The site on PurS, a subunit of phosphoribosylformylglycinamidine synthase from an unclassified member of candidate division Zixibacteria, posed a problem of mixed chemistry. Its helices, strands and loops placed nonpolar side chains beside amides and charges of both signs, so a binder had to cover the former without leaving the latter short of partners or water.

Target sequence: MLKKAKPKTDKQIQAVVYVSLKEGVLDPQGITVKRALDDLGYRGVKDVRSGRFFQITLEGNSSRNSQTLMAEIANKLLANPVIERFEVKAAK

Starting minibinder, 63 residues: MSEKEKLFQKYLEEFSKDSEKLAREYLKKVPSPEERRRARARLKRKKERDRANLEYILRRLLQ

A model of the two together, with the target as the first chain:
């Protein structure tokens, strides 16, 4: 696979797609982590919700279309729409 | 089996039971047998990923 000769990272668009469970959906992983933290005496942990993120780097400059494209990718490929939601945020 | 291993297995069993509860709650809302099968496969893959993460976390928490 050949890499491109050009782009550095100085003119790229980065975004993060956060995928988490919808409100009210049971989170077995989060609940188990919280139970273990409680048993170990960690104070102040009131809730644990788990999730994942995807850091996406786009070449060029199509700012409006890139958010629409990332939402389409998240909805179709990254998130399970039955139990999950996603949020697209620009990374600094 | 050590006490740490017993706790480890207890947490994983509770995780598995909660994962089954999650699956039942959402599969009830999927009336098509074919769509239900797809949703079940997706939930199984989620369970597998979550279990792997949980095992790592628990090993560090329980030493």
């Amino acid at each position: 696979m050949l890499k491109k000769a050009k782009p550095k990272t100085d003119k790229q668009i980065q975004a993060v797609v956060y995928v988490s469970l919808k409100e009210g959906v049971l989170d077995p992983q989060g609940i188990t982590v919280k139970r273990a933290l409680d048993d170990l005496g960690y104070r102040g942990v009131k809730d644990v919700r788990s999730g994942r993120f995807f850091q996406i780097t786009l070449e060029g400059n199509s700012s409006r279309n890139s958010q629409t494209l990332m939402a389409e990718i998240a909805n179709k490929l990254l998130a399970n729409p039955v139990i999950e939601r996603f949020e697209v945020k620009a990374a600094k | 089996m050590s006490e740490k291993e017993k706790l480890f297995q207890k947490y994983l069993e509770e995780f598995s039971k909660d994962s089954e509860k999650l699956a039942r709650e959402y599969l009830k809302k999927v009336p098509s047998p074919e769509e239900r099968r797809r949703a079940r496969a997706r939930l199984k893959r989620k369970k597998e990923r979550d279990r792997a993460n949980l095992e790592y976390i628990l090993r560090r928490l329980l030493q």

All structures and outcomes here were computed, and none has been confirmed by experiment. Each design made substitutions in the template, the best binder so far.

## Design 1: L43K and L58F

With L43K and L58F, computed binding went down sharply. Binder L43 had rested against target I83, while binder L58 only grazed target A36. The variant could not be placed reliably. Putting a charge against isoleucine was a plausible cost, although the bulkier phenylalanine may also have contributed.

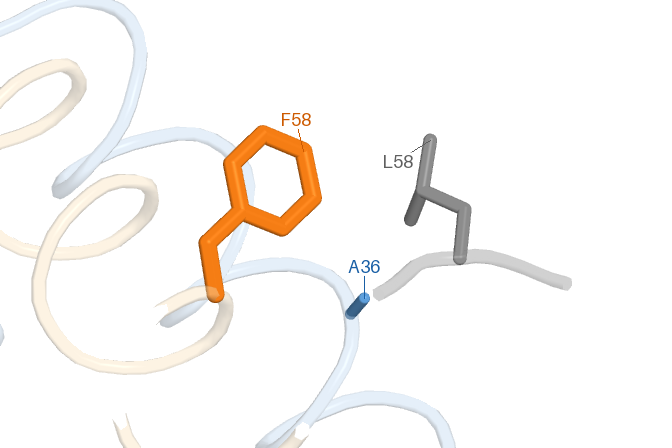
L58F near target A36, with the variant laid onto the template's pose, the old side chain in gray, the new in orange and target residues in blue. Only one of the repeated predictions is pictured each time, with dashes for its possible hydrogen bonds; only those that persist from model to model count as bonds in the text.

## Design 2: L22R and D50P

The pair L22R and D50P was predicted to be very damaging. Binder L22 had lain against target P28, and binder D50 against target Q29. No dependable binding arrangement emerged. Arginine brought charge to a nonpolar contact, and proline, lacking a backbone amide hydrogen, may have disrupted the second helix.

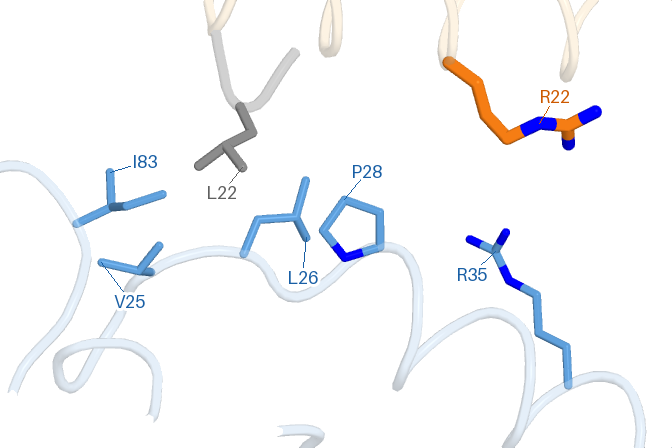
L22R laid onto the template's pose, with target V25, L26, P28, R35 and I83.

## Design 3: E14W and D50Y

E14W with D50Y made predicted binding far weaker. Binder E14 had formed a salt bridge with target R35, which tryptophan could not reproduce, and tyrosine needed more room than aspartate beside target Q29. Either could have mattered, but the complex was too uncertain to locate the new rings.

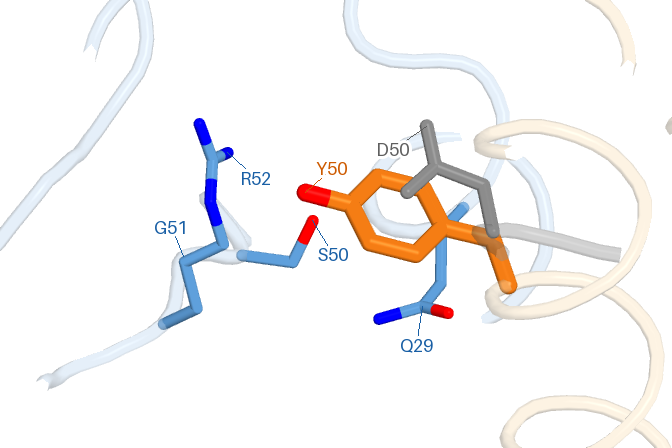
D50Y with target Q29, S50, G51 and R52.

## Design 4: A41E and N53S

A41E and N53S were predicted to be tolerated, with no real change, and the template was kept. Neither residue at binder position 41 made a lasting target contact, and serine at 53 brushed target Q29 as asparagine had. Both positions appeared to contribute little in this template.

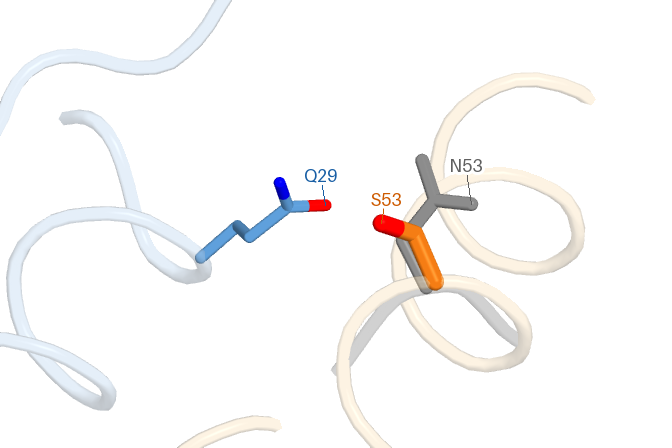
N53S beside target Q29.

## Design 5: Y11F and D50R

The design carrying Y11F and D50R was predicted to bind far worse. Binder Y11 had covered target T32 and A36 and hydrogen-bonded to target D39. Phenylalanine kept the ring without its hydroxyl, while arginine lengthened binder position 50 and reversed its charge. With no trustworthy pose, I could not say which mattered more.

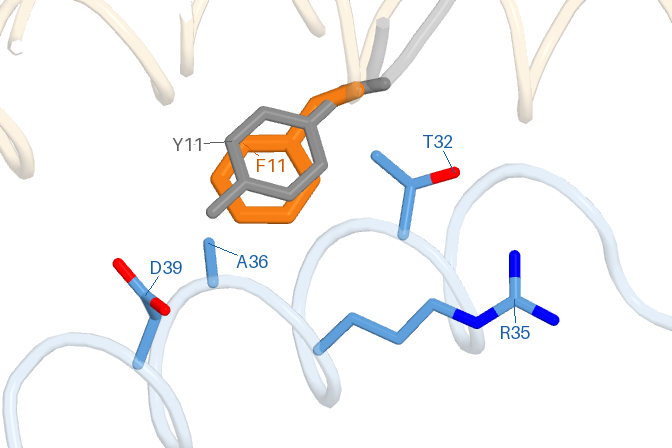
Y11F with target T32, R35, A36 and D39.

## Design 6: F15I and K46S

After F15I and K46S, computed binding fell steeply. Binder F15 had pressed against target P28 and Q29, and binder K46 had lain along target L21 and I83. Both replacements were smaller and may have left those surfaces uncovered, though the variant's placement was unresolved.

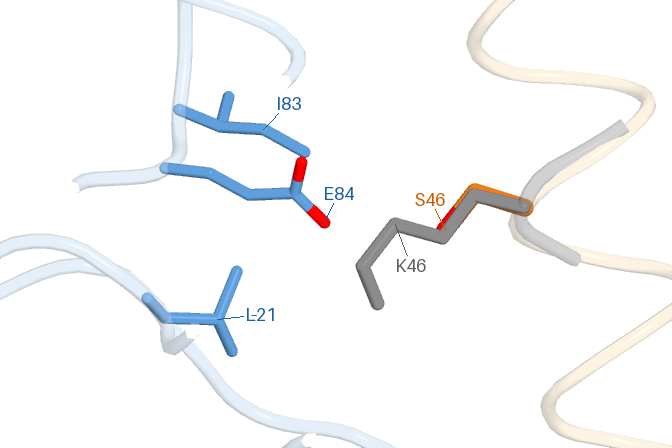
K46S laid onto the template's pose, with target L21, I83 and E84.

## Design 7: Y11G and L43W

Combining Y11G with L43W gave much weaker predicted binding. Glycine removed the binder side chain that had met target T32, A36 and D39, and it generally destabilizes helices. Tryptophan may also have crowded target I83, but there was no reliable complex in which to check.

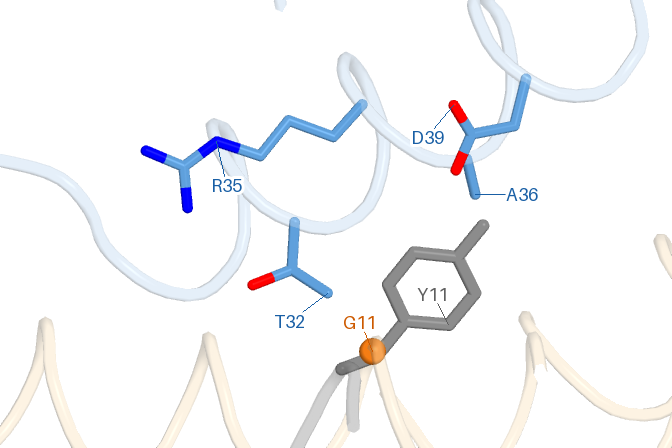
Y11G with target T32, R35, A36 and D39.

## Design 8: F15Y and Y26H

F15Y together with Y26H was predicted to bind worse. Binder position 15 still met target P28 and Q29, and binder position 26 still met target V82 and I83, so the contacts did not explain the loss. Possibly the smaller, more polar histidine covered the two aliphatic side chains less well.

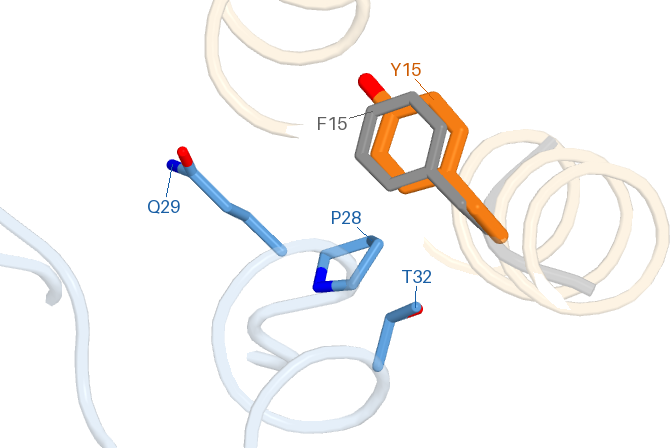
F15Y with target P28, Q29 and T32.

## Design 9: L22M and R49E

L22M and R49E left computed binding about level, and the starting design remained the template. Methionine at binder position 22 leaned on target L26, where leucine had met target P28. Glutamate at binder position 49 removed a positive charge close to target R52 but found no steady partner. Relieving that apparent repulsion brought no net gain in this pair.

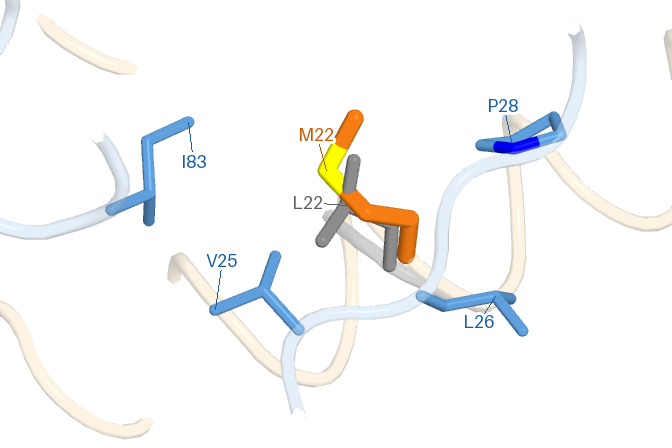
L22M with target V25, L26, P28 and I83.

## Design 10: Y11W and R42Q

Y11W and R42Q were predicted to be advantageous, and both were carried into a new template. Binder W11 kept the contact with target A36 and the hydrogen bond to target D39, gave up target T32, and now lay against D39 and L40 as well. Indole seemed suited to this patch, offering a broad nonpolar face along with an NH donor.

Binder Q42 only skimmed target N80, where arginine had made fuller contact, and binder N53 gained a hydrogen bond to target Q29. The tryptophan was an attractive explanation, but neither substitution was tested alone.

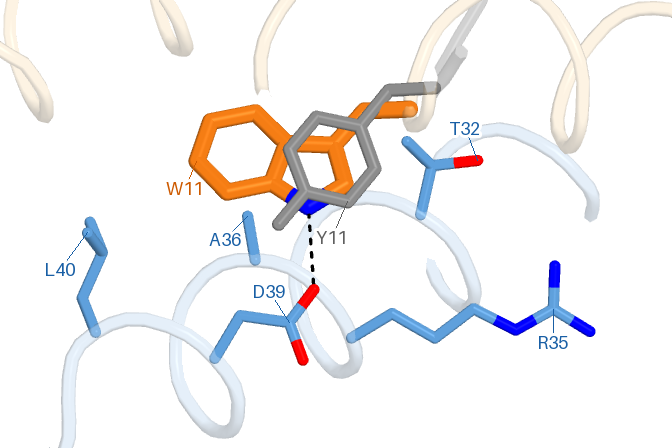
Y11W with target T32, R35, A36, D39 and L40.

## Design 11: L43M and K46R

With L43M and K46R, computed binding went up, and this design became the template. Methionine at binder position 43 grazed target I83, much as leucine had in the preceding template. Binder K46 had rested on I83, whereas arginine lay against target L21 and formed a salt bridge with target E84. Its reach and broad guanidinium group may have gained enough there to offset the nearby positive charge of target R52.

Binder D18, S19 and K29 also gained contacts with target L26, P28 and V82, respectively. The benefit therefore belonged to the pair and may have included a wider settling of the interface.

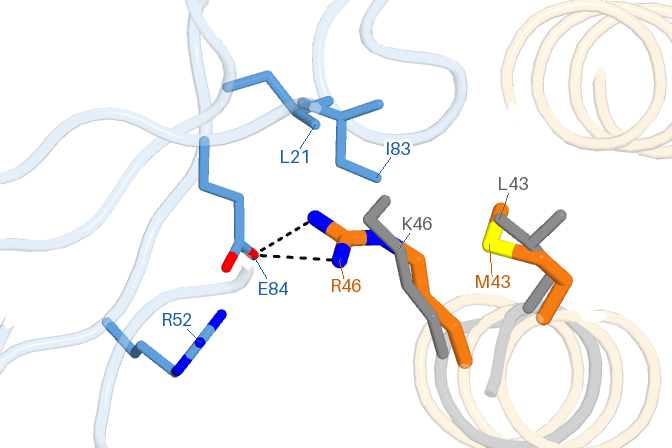
K46R and L43M with target L21, R52, I83 and E84.

## Design 12: D18Y and L58Q

D18Y and L58Q made predicted binding far weaker. Tyrosine at binder position 18 kept the contacts with target L26 and P28 and added target I31, but the salt bridge to target R35 became a hydrogen bond. Glutamine at binder position 58 lost leucine's light touch on target T32 and A36.

Binder L7 now reached target D39 and binder E14 paired with R35, without rescuing the design. The original charge pair may have been worth more than the added surface, though losing the leucine could also have counted.

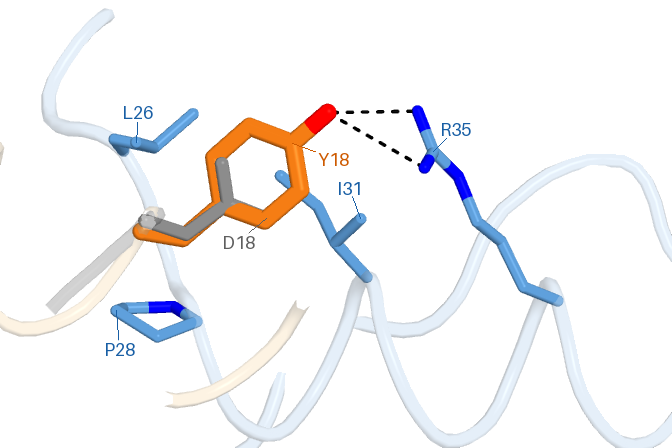
D18Y with target L26, P28, I31 and R35.

## Design 13: K10V and W11D

K10V with W11D was predicted to be severely damaging. Binder K10 had formed a salt bridge with target D39, and valine made no lasting contact. Aspartate at binder position 11 gave up the indole's packing and hydrogen bond and set a negative charge near D39. That target carboxylate thus exchanged two partners for a like charge, a likely source of the loss. Binder S19 also left target P28, and binder Q42 lost a hydrogen bond to target N80 present in this template.

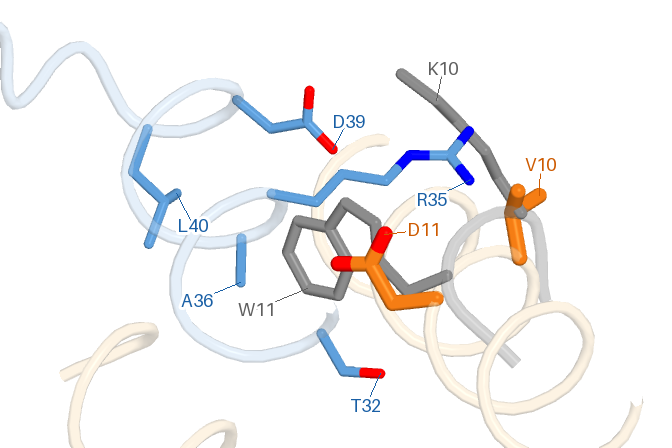
W11D and K10V with target T32, R35, A36, D39 and L40.

## Design 14: F15Y and K21Q

F15Y and K21Q produced no clear change in predicted binding and were not retained. Either ring at binder position 15 covered target P28, Q29 and T32, and glutamine at binder position 21 met target L26 as lysine had. Binder L54 lost contact with target Q29. Tolerance of F15Y here pointed toward Y26H as the liability in design 8, although the template and accompanying substitution differed.

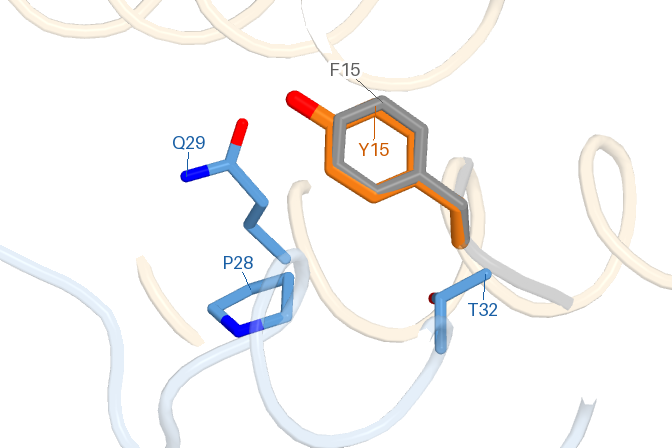
F15Y beside target P28, Q29 and T32.

## Design 15: K10R and S19R

On introducing K10R and S19R, computed binding went down a long way. Arginine at binder position 10 preserved the charge but not the salt bridge to target D39. Binder S19 had fitted against target P28, which the much longer arginine only brushed, perhaps for lack of room. Binder E14 gained a salt bridge to target R35, but binder Q42 lost its hydrogen bond to target N80 and binder L54 left target Q29, suggesting a disturbance across both helices.

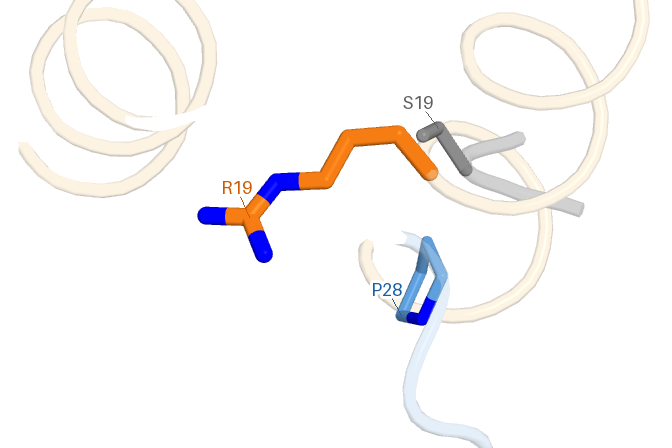
S19R beside target P28.

## Design 16: R46M and L54N

The variant with R46M and L54N was predicted to bind worse. Methionine at binder position 46 kept the contact with target L21 and removed the like charge near target R52, but gave up the salt bridge with target E84. Asparagine at binder position 54 still met target Q29 and T32 and added a hydrogen bond to the Q29 backbone, while binder I57 and L58 gained contacts with target V33 and T32, respectively. The missing salt bridge, or the cost of taking an amide out of water, may have outweighed those additions.

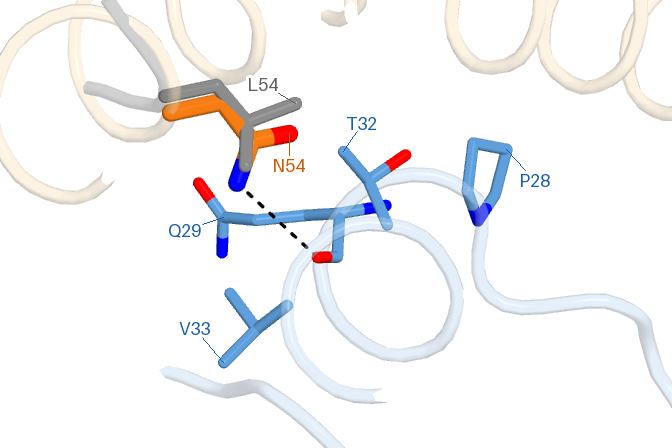
L54N with target P28, Q29, T32 and V33.

## Design 17: K21F and N53T

K21F and N53T were predicted to be tolerated without benefit, so the template stood. Phenylalanine at binder position 21 lay against target L26, as lysine and glutamine had, suggesting a permissive position. Threonine at binder position 53 lost the hydrogen bond to target Q29, but a new backbone hydrogen bond between binder D50 and that residue may have compensated.

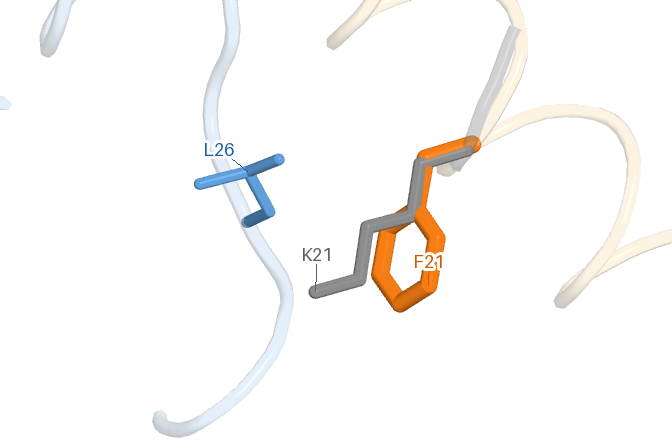
K21F beside target L26.

## What the predictions favored

The best overall was design 11, carrying Y11W, R42Q, L43M and K46R. It was predicted to bind far better than the start, with a confidently modelled interface.

Final sequence: MSEKEKLFQKWLEEFSKDSEKLAREYLKKVPSPEERRRARAQMKRRKERDRANLEYILRRLLQ

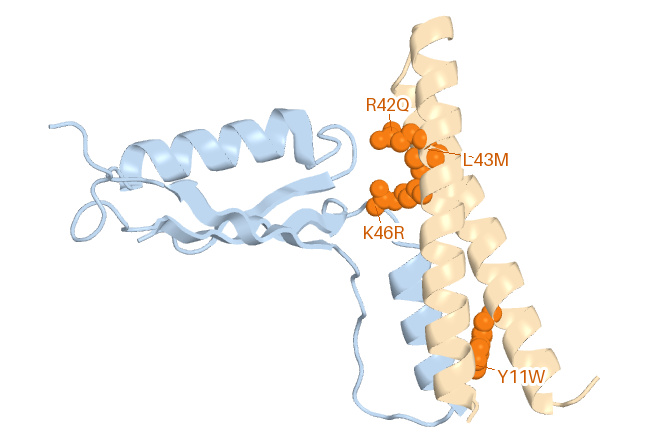
The whole final complex, with the target in pale blue, the binder in pale orange and side chains that differ from the start as orange spheres.

On the binder's first helix, the predictions favored a large aromatic hydrogen-bond donor at position 11, facing target A36, D39 and L40, with lysine at 10 pairing with D39. Target P28 was surrounded by an aromatic ring at binder position 15, a small residue at 19 and an aliphatic one at 22. Binder D18 supplied a carboxylate for target R35, and binder Y26 covered target V82 and I83 while hydrogen-bonding to target N80.

On the second helix, they favored arginine at 46 reaching target L21 and E84, and leucines at 54 and 61 against target T32 and L37, respectively. Binder amides at 42 and 53 hydrogen-bonded to target N80 and Q29, although binder position 53, like 21, 41 and 49, accepted alternatives.

Because substitutions came in pairs, the cautions remained inferences. The predictions argued against glycine or an acid at binder position 11, losing the ring at 15, bulky residues at 18 or 19, positive charge at 22 or 43, and proline or large side chains at 50. Added contacts alone were a poor guide, since designs that gained them while losing the template's salt bridges had weaker predicted binding.